Scientist: The target is an IS4 family transposase from Paraburkholderia: SWRIFWLTMISRCAPQAPAEAAFTSTEMDLLERLVPDLPAAAQAPPLLRNLIKVARLGGYLARASDAPPGNTVTWRGMQRLTDIQLGYELALNRSG

The starting binder is: SPLSKLVSEEDKEKLRKYYEEFREAVKKGNLKKILEVMVKAAKDSSPIVAKLIRRIFLYALFNADSLEDFIKKLSEAFGFLISLIDQ

Structure prediction before any mutation:
């Protein structure tokens, strides 16, 4: 019930908040490359869509019957995204 | 504070200005304006400060149990960020 409330709150924020409130363009580009959209999630507002991708990067399975992602899996996904971005930036510096 | 030394005086002044705009929007209960200020503040700030602004947004979003609590937590986190740049 509170997890449905959490998603309801994100939905109330998402019509007015672009994903840039939470994510850089580089982070969003990396999420697009790393985590393909599931069919149901492709229609979500951009903020929610990217939050789900982060959670999936952290281990959230996103099955149709699953509860919304919890804080632990989502922050794990954020940590992984940060590490991946560091590697990406280091590779760019090496090639430049 | 270490953060205060990493942030230019120009960026500190911008952040204080955006914090005042944020506080006015909260006072009026204007969610759209609150969110617009957060995005604008992040876009106008240096990469380090912009990342912190986005992290306080995510902190508030993930820890809130209502819209009112989200705004409260966001306000507290933004105020804390201001206090760190003033040290």
């Amino acid at each position: 019930s509170w997890r449905i409330f959490w998603l309801t709150m994100i939905s109330r924020c998402a019509p007015q908040a672009p994903a840039e409130a939470a994510f850089t363009s580089t982070e969003m580009d990396l999420l697009e490359r790393l985590v393909p959209d599931l069919p149901a999630a492709a229609q979500a507002p951009p903020l929610l869509r990217n939050l789900i991708k982060v959670a999936r990067l952290g281990g959230y399975l996103a099955r149709a019957s699953d509860a919304p992602p919890g804080n632990t899996v989502t922050w794990r996904g954020m940590q992984r995204l940060t590490d991946i971005q560091l590697g990406y930036e280091l590779a760019l510096n090496r090639s430049g | 504070s270490p953060l205060s030394k990493l942030v230019s005086e120009e960026d500190k002044e911008k952040l204080r200005k955006y914090y005042e705009e944020f506080r006015e929007a909260v006072k009026k209960g204007n969610l759209k304006k609150i969110l617009e200020v957060m995005v604008k503040a992040a876009k106008d700030s240096s990469p380090i400060v912009a990342k912190l602004i986005r992290r306080i947004f995510l902190y508030a979003l993930f820890n809130a149990d209502s819209l009112e609590d989200f705004i409260k937590k966001l306000s507290e986190a933004f105020g804390f960020l201001i206090s760190l740049i003033d040290q």

Colleague: All the structures and binding effects here are computed, and none is measured.

Scientist: True or false: L61->Q, A64->I and S66->A together strengthen binding.

Colleague: False; predicted binding gets weaker, so the starting design remains the incumbent. Binder L61 rests against target M9, while loop residues A64 and S66 contribute little. The variant has no reliable bound structure. Polar glutamine may suit a methionine neighbor poorly, but the substitutions can't be judged separately.

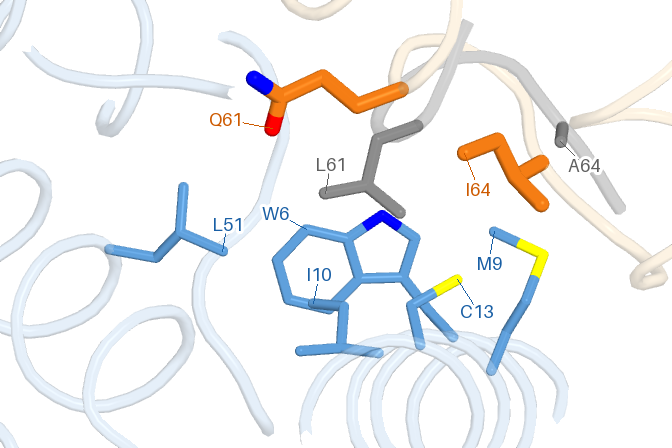
L61->Q and A64->I overlaid on the earlier pose near target M9 and C13, with old side chains gray, new ones orange and target residues blue. Only one of the repeated predictions is pictured each time, with dashes for its possible hydrogen bonds; the text goes by what most predictions agree on, which may be fewer bonds.

Scientist: After K32->E, F62->L and K72->R, how well does it bind?

Colleague: Probably far better, and this becomes the incumbent. Binder L62 keeps phenylalanine's contacts with target W6, T74 and W75, but loses L51 and a backbone hydrogen bond to N71. Binder N63 now hydrogen-bonds to that asparagine instead. Position 32 lets go of target Q16, and 72 has no lasting contact either way. The smaller leucine may settle better beside the tryptophans, though no substitution can take sole credit.

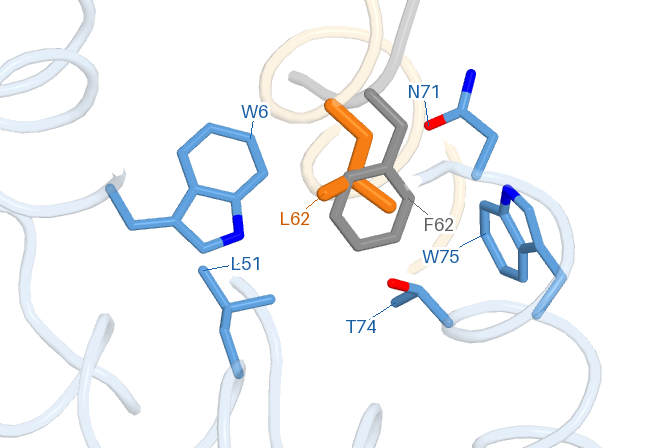
F62->L among target W6, L51, N71, T74 and W75.

Scientist: Is combining L31->P, F57->I and S66->T neutral for binding?

Colleague: No, it's predicted to be very detrimental, with no dependable placement on the target. In the incumbent, binder L31 meets target P15, F57 covers A21 and A22, and S66 grazes C13. Proline may disturb the binder's third helix, and isoleucine offers the alanines less surface than a ring.

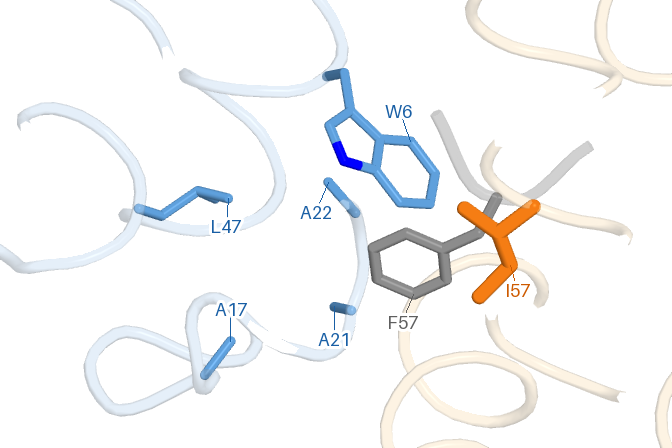
F57->I near target A17, A21, A22 and L47.

Scientist: Would A64->Y strengthen the grip?

Colleague: Yes, it strengthens predicted binding and is carried forward. Alanine in this binder loop only brushes target M9 and C13, whereas tyrosine lies against both. Aromatic rings pair well with sulfur-containing side chains, which plausibly outweighs binder L62 losing touch with target W6.

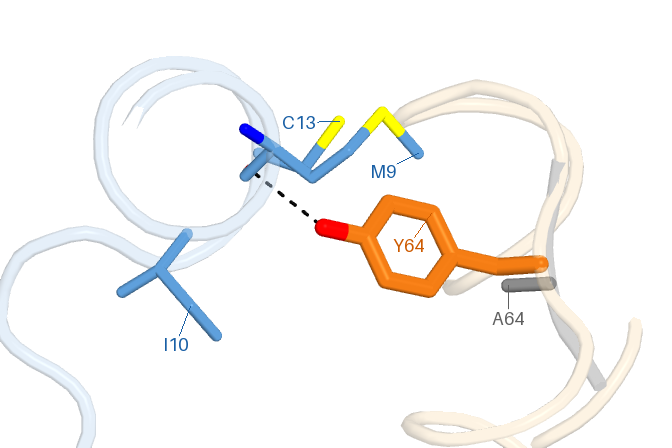
A64->Y beside target M9, I10 and C13.

Scientist: Give a verdict on L35->M, N63->M and S66->T: tighter, looser or the same?

Colleague: Much looser, by prediction, and no convincing complex emerges. The incumbent's L35 sits on target A17, its N63 hydrogen-bonds to target N71, and its S66 skims target C13. Methionine can't reproduce asparagine's hydrogen bonding, which is one possible cause.

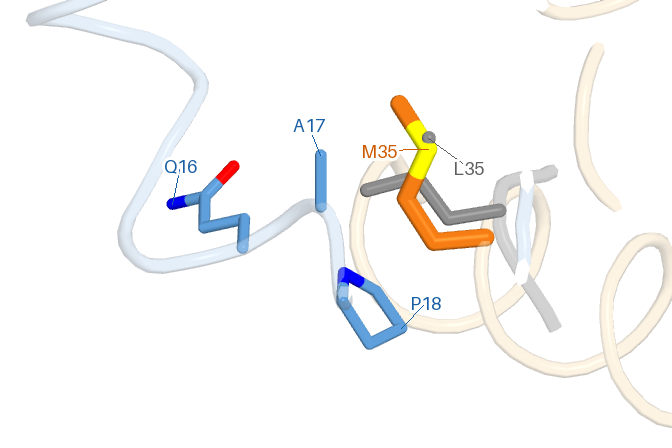
L35->M beside target Q16, A17 and P18.

Scientist: Would you keep the L58->M variant or drop it?

Colleague: Drop it; modelled binding suffers badly. Leucine, on the binder's fourth helix, contacts target W75 and M78. Methionine keeps those and also reaches F23 and L51. Elsewhere, binder L31 gains target C13 and binder V39 loses target E20. These contacts don't explain the decline; touching more of the target need not mean fitting better.

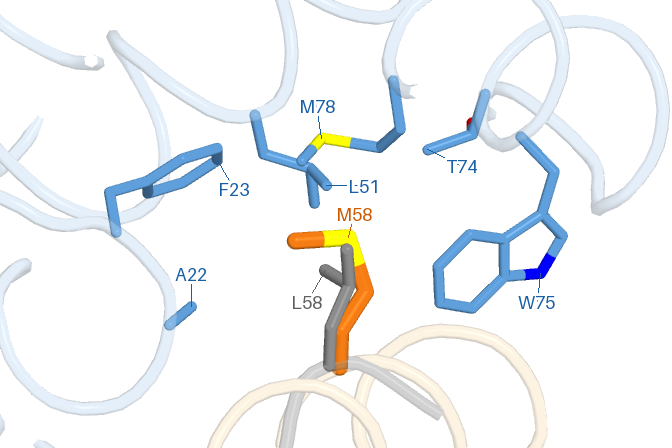
L58->M among target F23, L51, W75 and M78.

Scientist: True or false: R55->D strengthens binding.

Colleague: False; predicted binding gets much weaker, and the incumbent stands. Binder R55 forms a salt bridge with target E27 and leans on W75, while the variant can't be placed reliably. Aspartate removes that bridge and puts negative charge near a glutamate, which may be costly in this particular design.

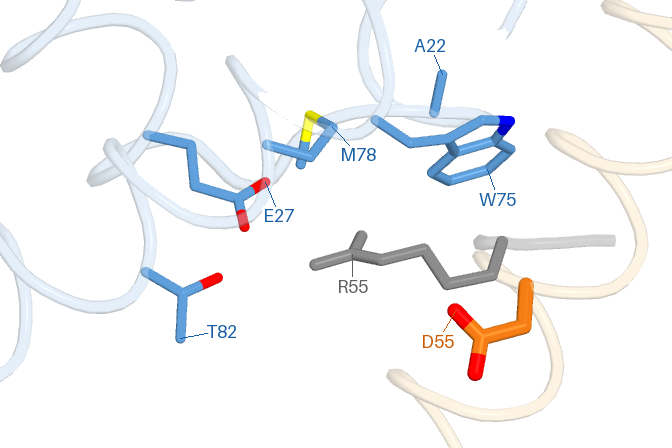
R55->D overlaid on the earlier pose near target E27 and W75.

Scientist: How well does it bind after L35->I?

Colleague: Probably about as well as before, so L35 stays. Both side chains rest on target A17, although binder V39 loses contact with target E20. That small hydrophobic surface seems to accept either isomer.

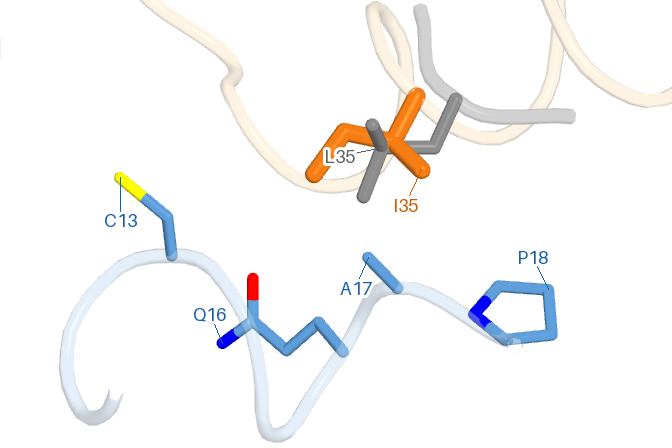
L35->I beside target Q16, A17 and P18.

Scientist: Are L35->M, L62->Q and Y64->V neutral as a set?

Colleague: No, they're computed to be highly detrimental, leaving no trustworthy binding arrangement. The incumbent has L35 on target A17, L62 on target T74 and W75, and Y64 on target M9 and C13. Glutamine brings a polar amide to a largely hydrophobic patch, and valine lacks tyrosine's reach. Either could matter.

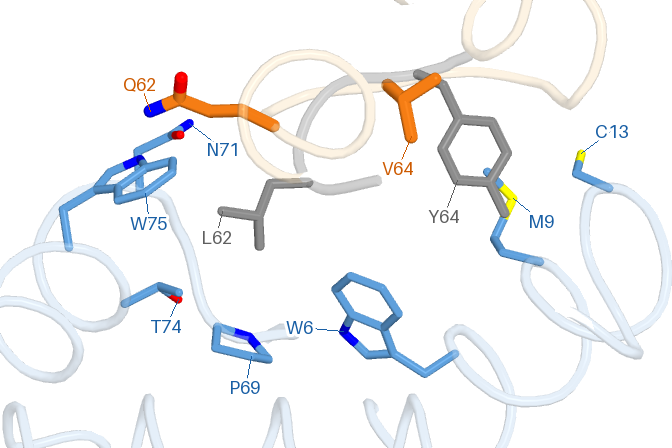
Y64->V and L62->Q overlaid on the earlier pose near target M9, C13, T74 and W75.

Scientist: Would F57->Y, L58->F and D65->N tighten its hold?

Colleague: No, the predicted hold weakens sharply, and the binder's position becomes uncertain. The incumbent's F57 nestles among target A17, A21, A22 and L47, with its L58 against target W75 and M78. Binder D65 has no lasting partner. An added hydroxyl and a bulkier neighbor might crowd this nonpolar surface.

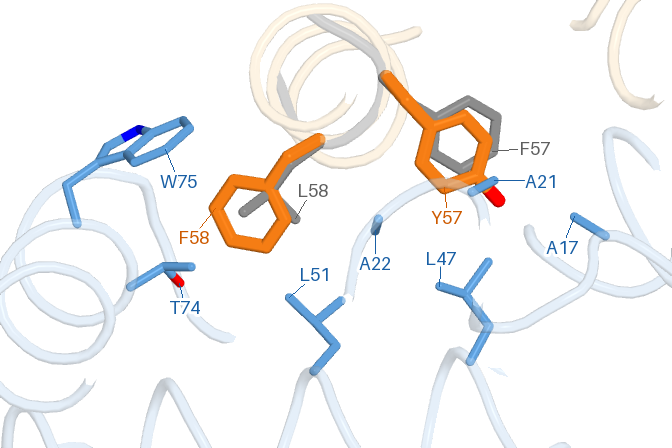
F57->Y and L58->F overlaid on the earlier pose near target A21, A22, L47 and W75.

Scientist: Tighter, looser or the same with R54->W, F57->L and L67->F?

Colleague: Far looser, as modelled, without a credible complex. Binder R54 lies along target A22, F23 and T24 and hydrogen-bonds to the E20 backbone, an arrangement rigid tryptophan would probably struggle to copy. Binder F57 also gives up its ring beside the target's alanines, while L67 only grazes target C13 to begin with. The blame can't be divided.

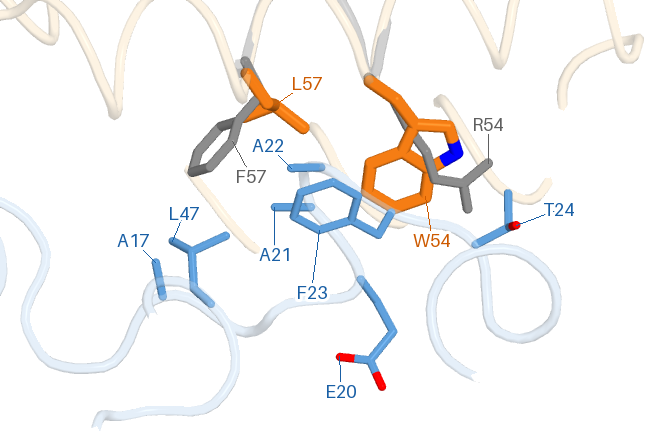
R54->W and F57->L overlaid on the earlier pose near target E20, A21, A22, F23 and T24.

Scientist: Keep or drop L31->I, R55->D and L67->N?

Colleague: Keep them; predicted binding improves, giving a new incumbent. Binder I31 and N67 both settle against target C13, which the leucines only brushed. Binder D55 still touches target W75, without the bridge to E27. The binder's K43, L61 and L62 gain target E20, A14 and N71, respectively. Meanwhile, its R54 loses the backbone hydrogen bond, F57 leaves target A22, and Y64 leaves target C13.

Scientist: Yet R55->D does badly alone.

Colleague: Yes, so the salt bridge is evidently dispensable in this setting. Closer packing around target C13 may compensate, but nothing shows that aspartate itself helps.

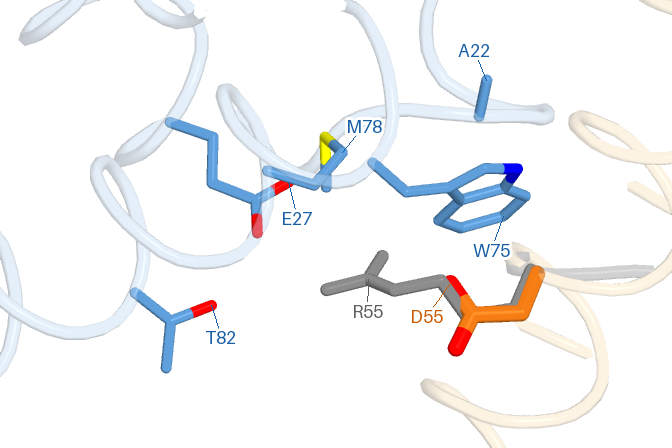
R55->D near target E27, W75 and M78.

Scientist: True or false: R54->M improves binding.

Colleague: False; computed binding is much weaker, and the variant finds no dependable position. Even without its hydrogen bond, binder R54 runs along target A22, F23 and T24. Methionine is flexible too, but shorter and uncharged, suggesting that arginine's reach or polar tip matters beside this target loop.

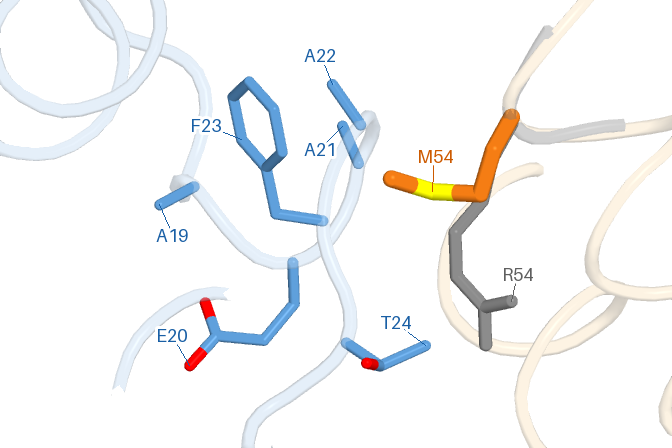
R54->M overlaid on the earlier pose near target A22, F23 and T24.

Scientist: After F57->L, L62->M and N67->D, how does it bind?

Colleague: Probably far less well, with no well-defined complex. In the incumbent, F57 contacts target A17, A21 and L47; L62 fits among target L51, N71, T74 and W75; and N67 meets target C13. Reshaping the hydrophobic side chains could spoil their fit, as could placing a charge against the cysteine.

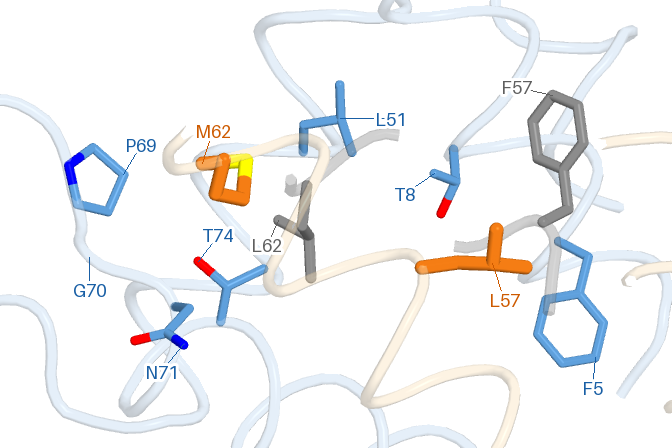
L62->M and F57->L, with target L51, P69, N71 and T74.

Scientist: Is the combination R54->L, F57->H and N63->S neutral?

Colleague: No, it's expected to hurt greatly, and no reliable placement is found. Leucine lacks binder R54's reach along target A22, F23 and T24. Histidine is more polar than F57 for a site beside target L47, and serine may be too short to replace binder N63's hydrogen bond to target N71. Any of these could contribute.

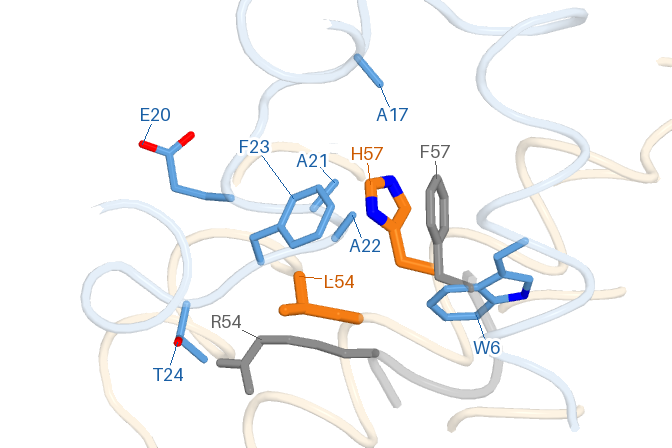
R54->L and F57->H near target A17, A21, A22, F23 and T24.

Scientist: Would Y59->F, Y64->F and F70->Y strengthen the grip?

Colleague: No, the modelled grip is far weaker, and the bound structure is uncertain. The incumbent's Y59 skims target W75, its Y64 contacts target M9, R12 and A14, and its F70 also rests on that alanine. Only hydroxyls change. Adding one against an alanine may be unfavorable, but the contacts don't clearly account for so large a loss.

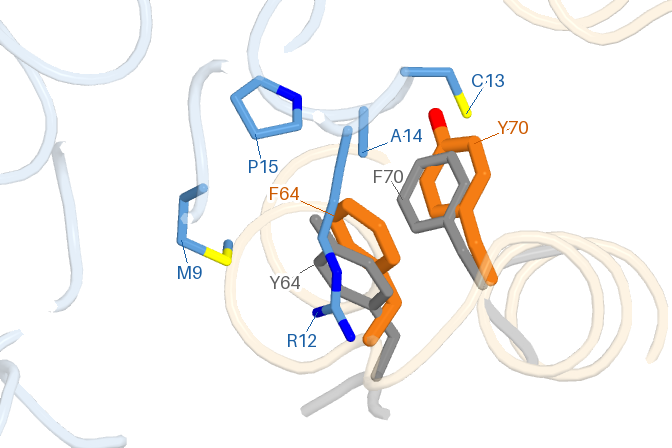
Y64->F and F70->Y overlaid on the earlier pose near target M9, R12, C13 and A14.

Scientist: Which design is best overall?

Colleague: The one carrying L31->I, K32->E, R55->D, F62->L, A64->Y, L67->N and K72->R. It is predicted to bind far better than the start, with a confidently modelled interface: SPLSKLVSEEDKEKLRKYYEEFREAVKKGNIEKILEVMVKAAKDSSPIVAKLIRDIFLYALLNYDSNEDFIRKLSEAFGFLISLIDQ

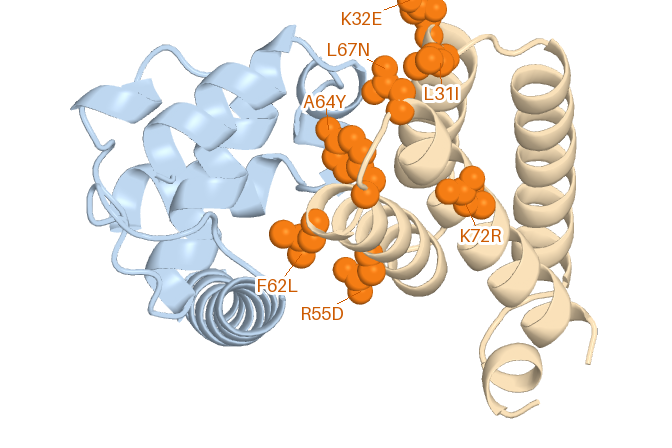
The final complex, with the target pale blue, the binder pale orange and side chains that differ from the start as orange spheres.

Scientist: What does this target want from a binder?

Colleague: The predictions favor a hydrophobic face on the binder's fourth helix. That means phenylalanine at 57 against target A17, A21 and L47, and leucines at 58, 61 and 62 across target L47, L51, T74, W75 and M78. Beside these, they favor a long arginine at 54 along target A22, F23 and T24, and asparagine at 63 hydrogen-bonding to target N71.

Around target M9, R12, C13 and A14, they favor tyrosine at binder position 64, supported by I31, N67, F70 and a backbone hydrogen bond from D65. Aliphatic side chains at binder positions 35 and 39 cover target A17, P18 and A21, with leucine or isoleucine serving at 35.

The clearest things to avoid are methionine at 54 or 58, and aspartate at 55 without its accompanying substitutions. Replacing F57 or N63, or making 61 or 62 polar, also looks unfavorable in the predictions, though that evidence comes only from combined substitutions.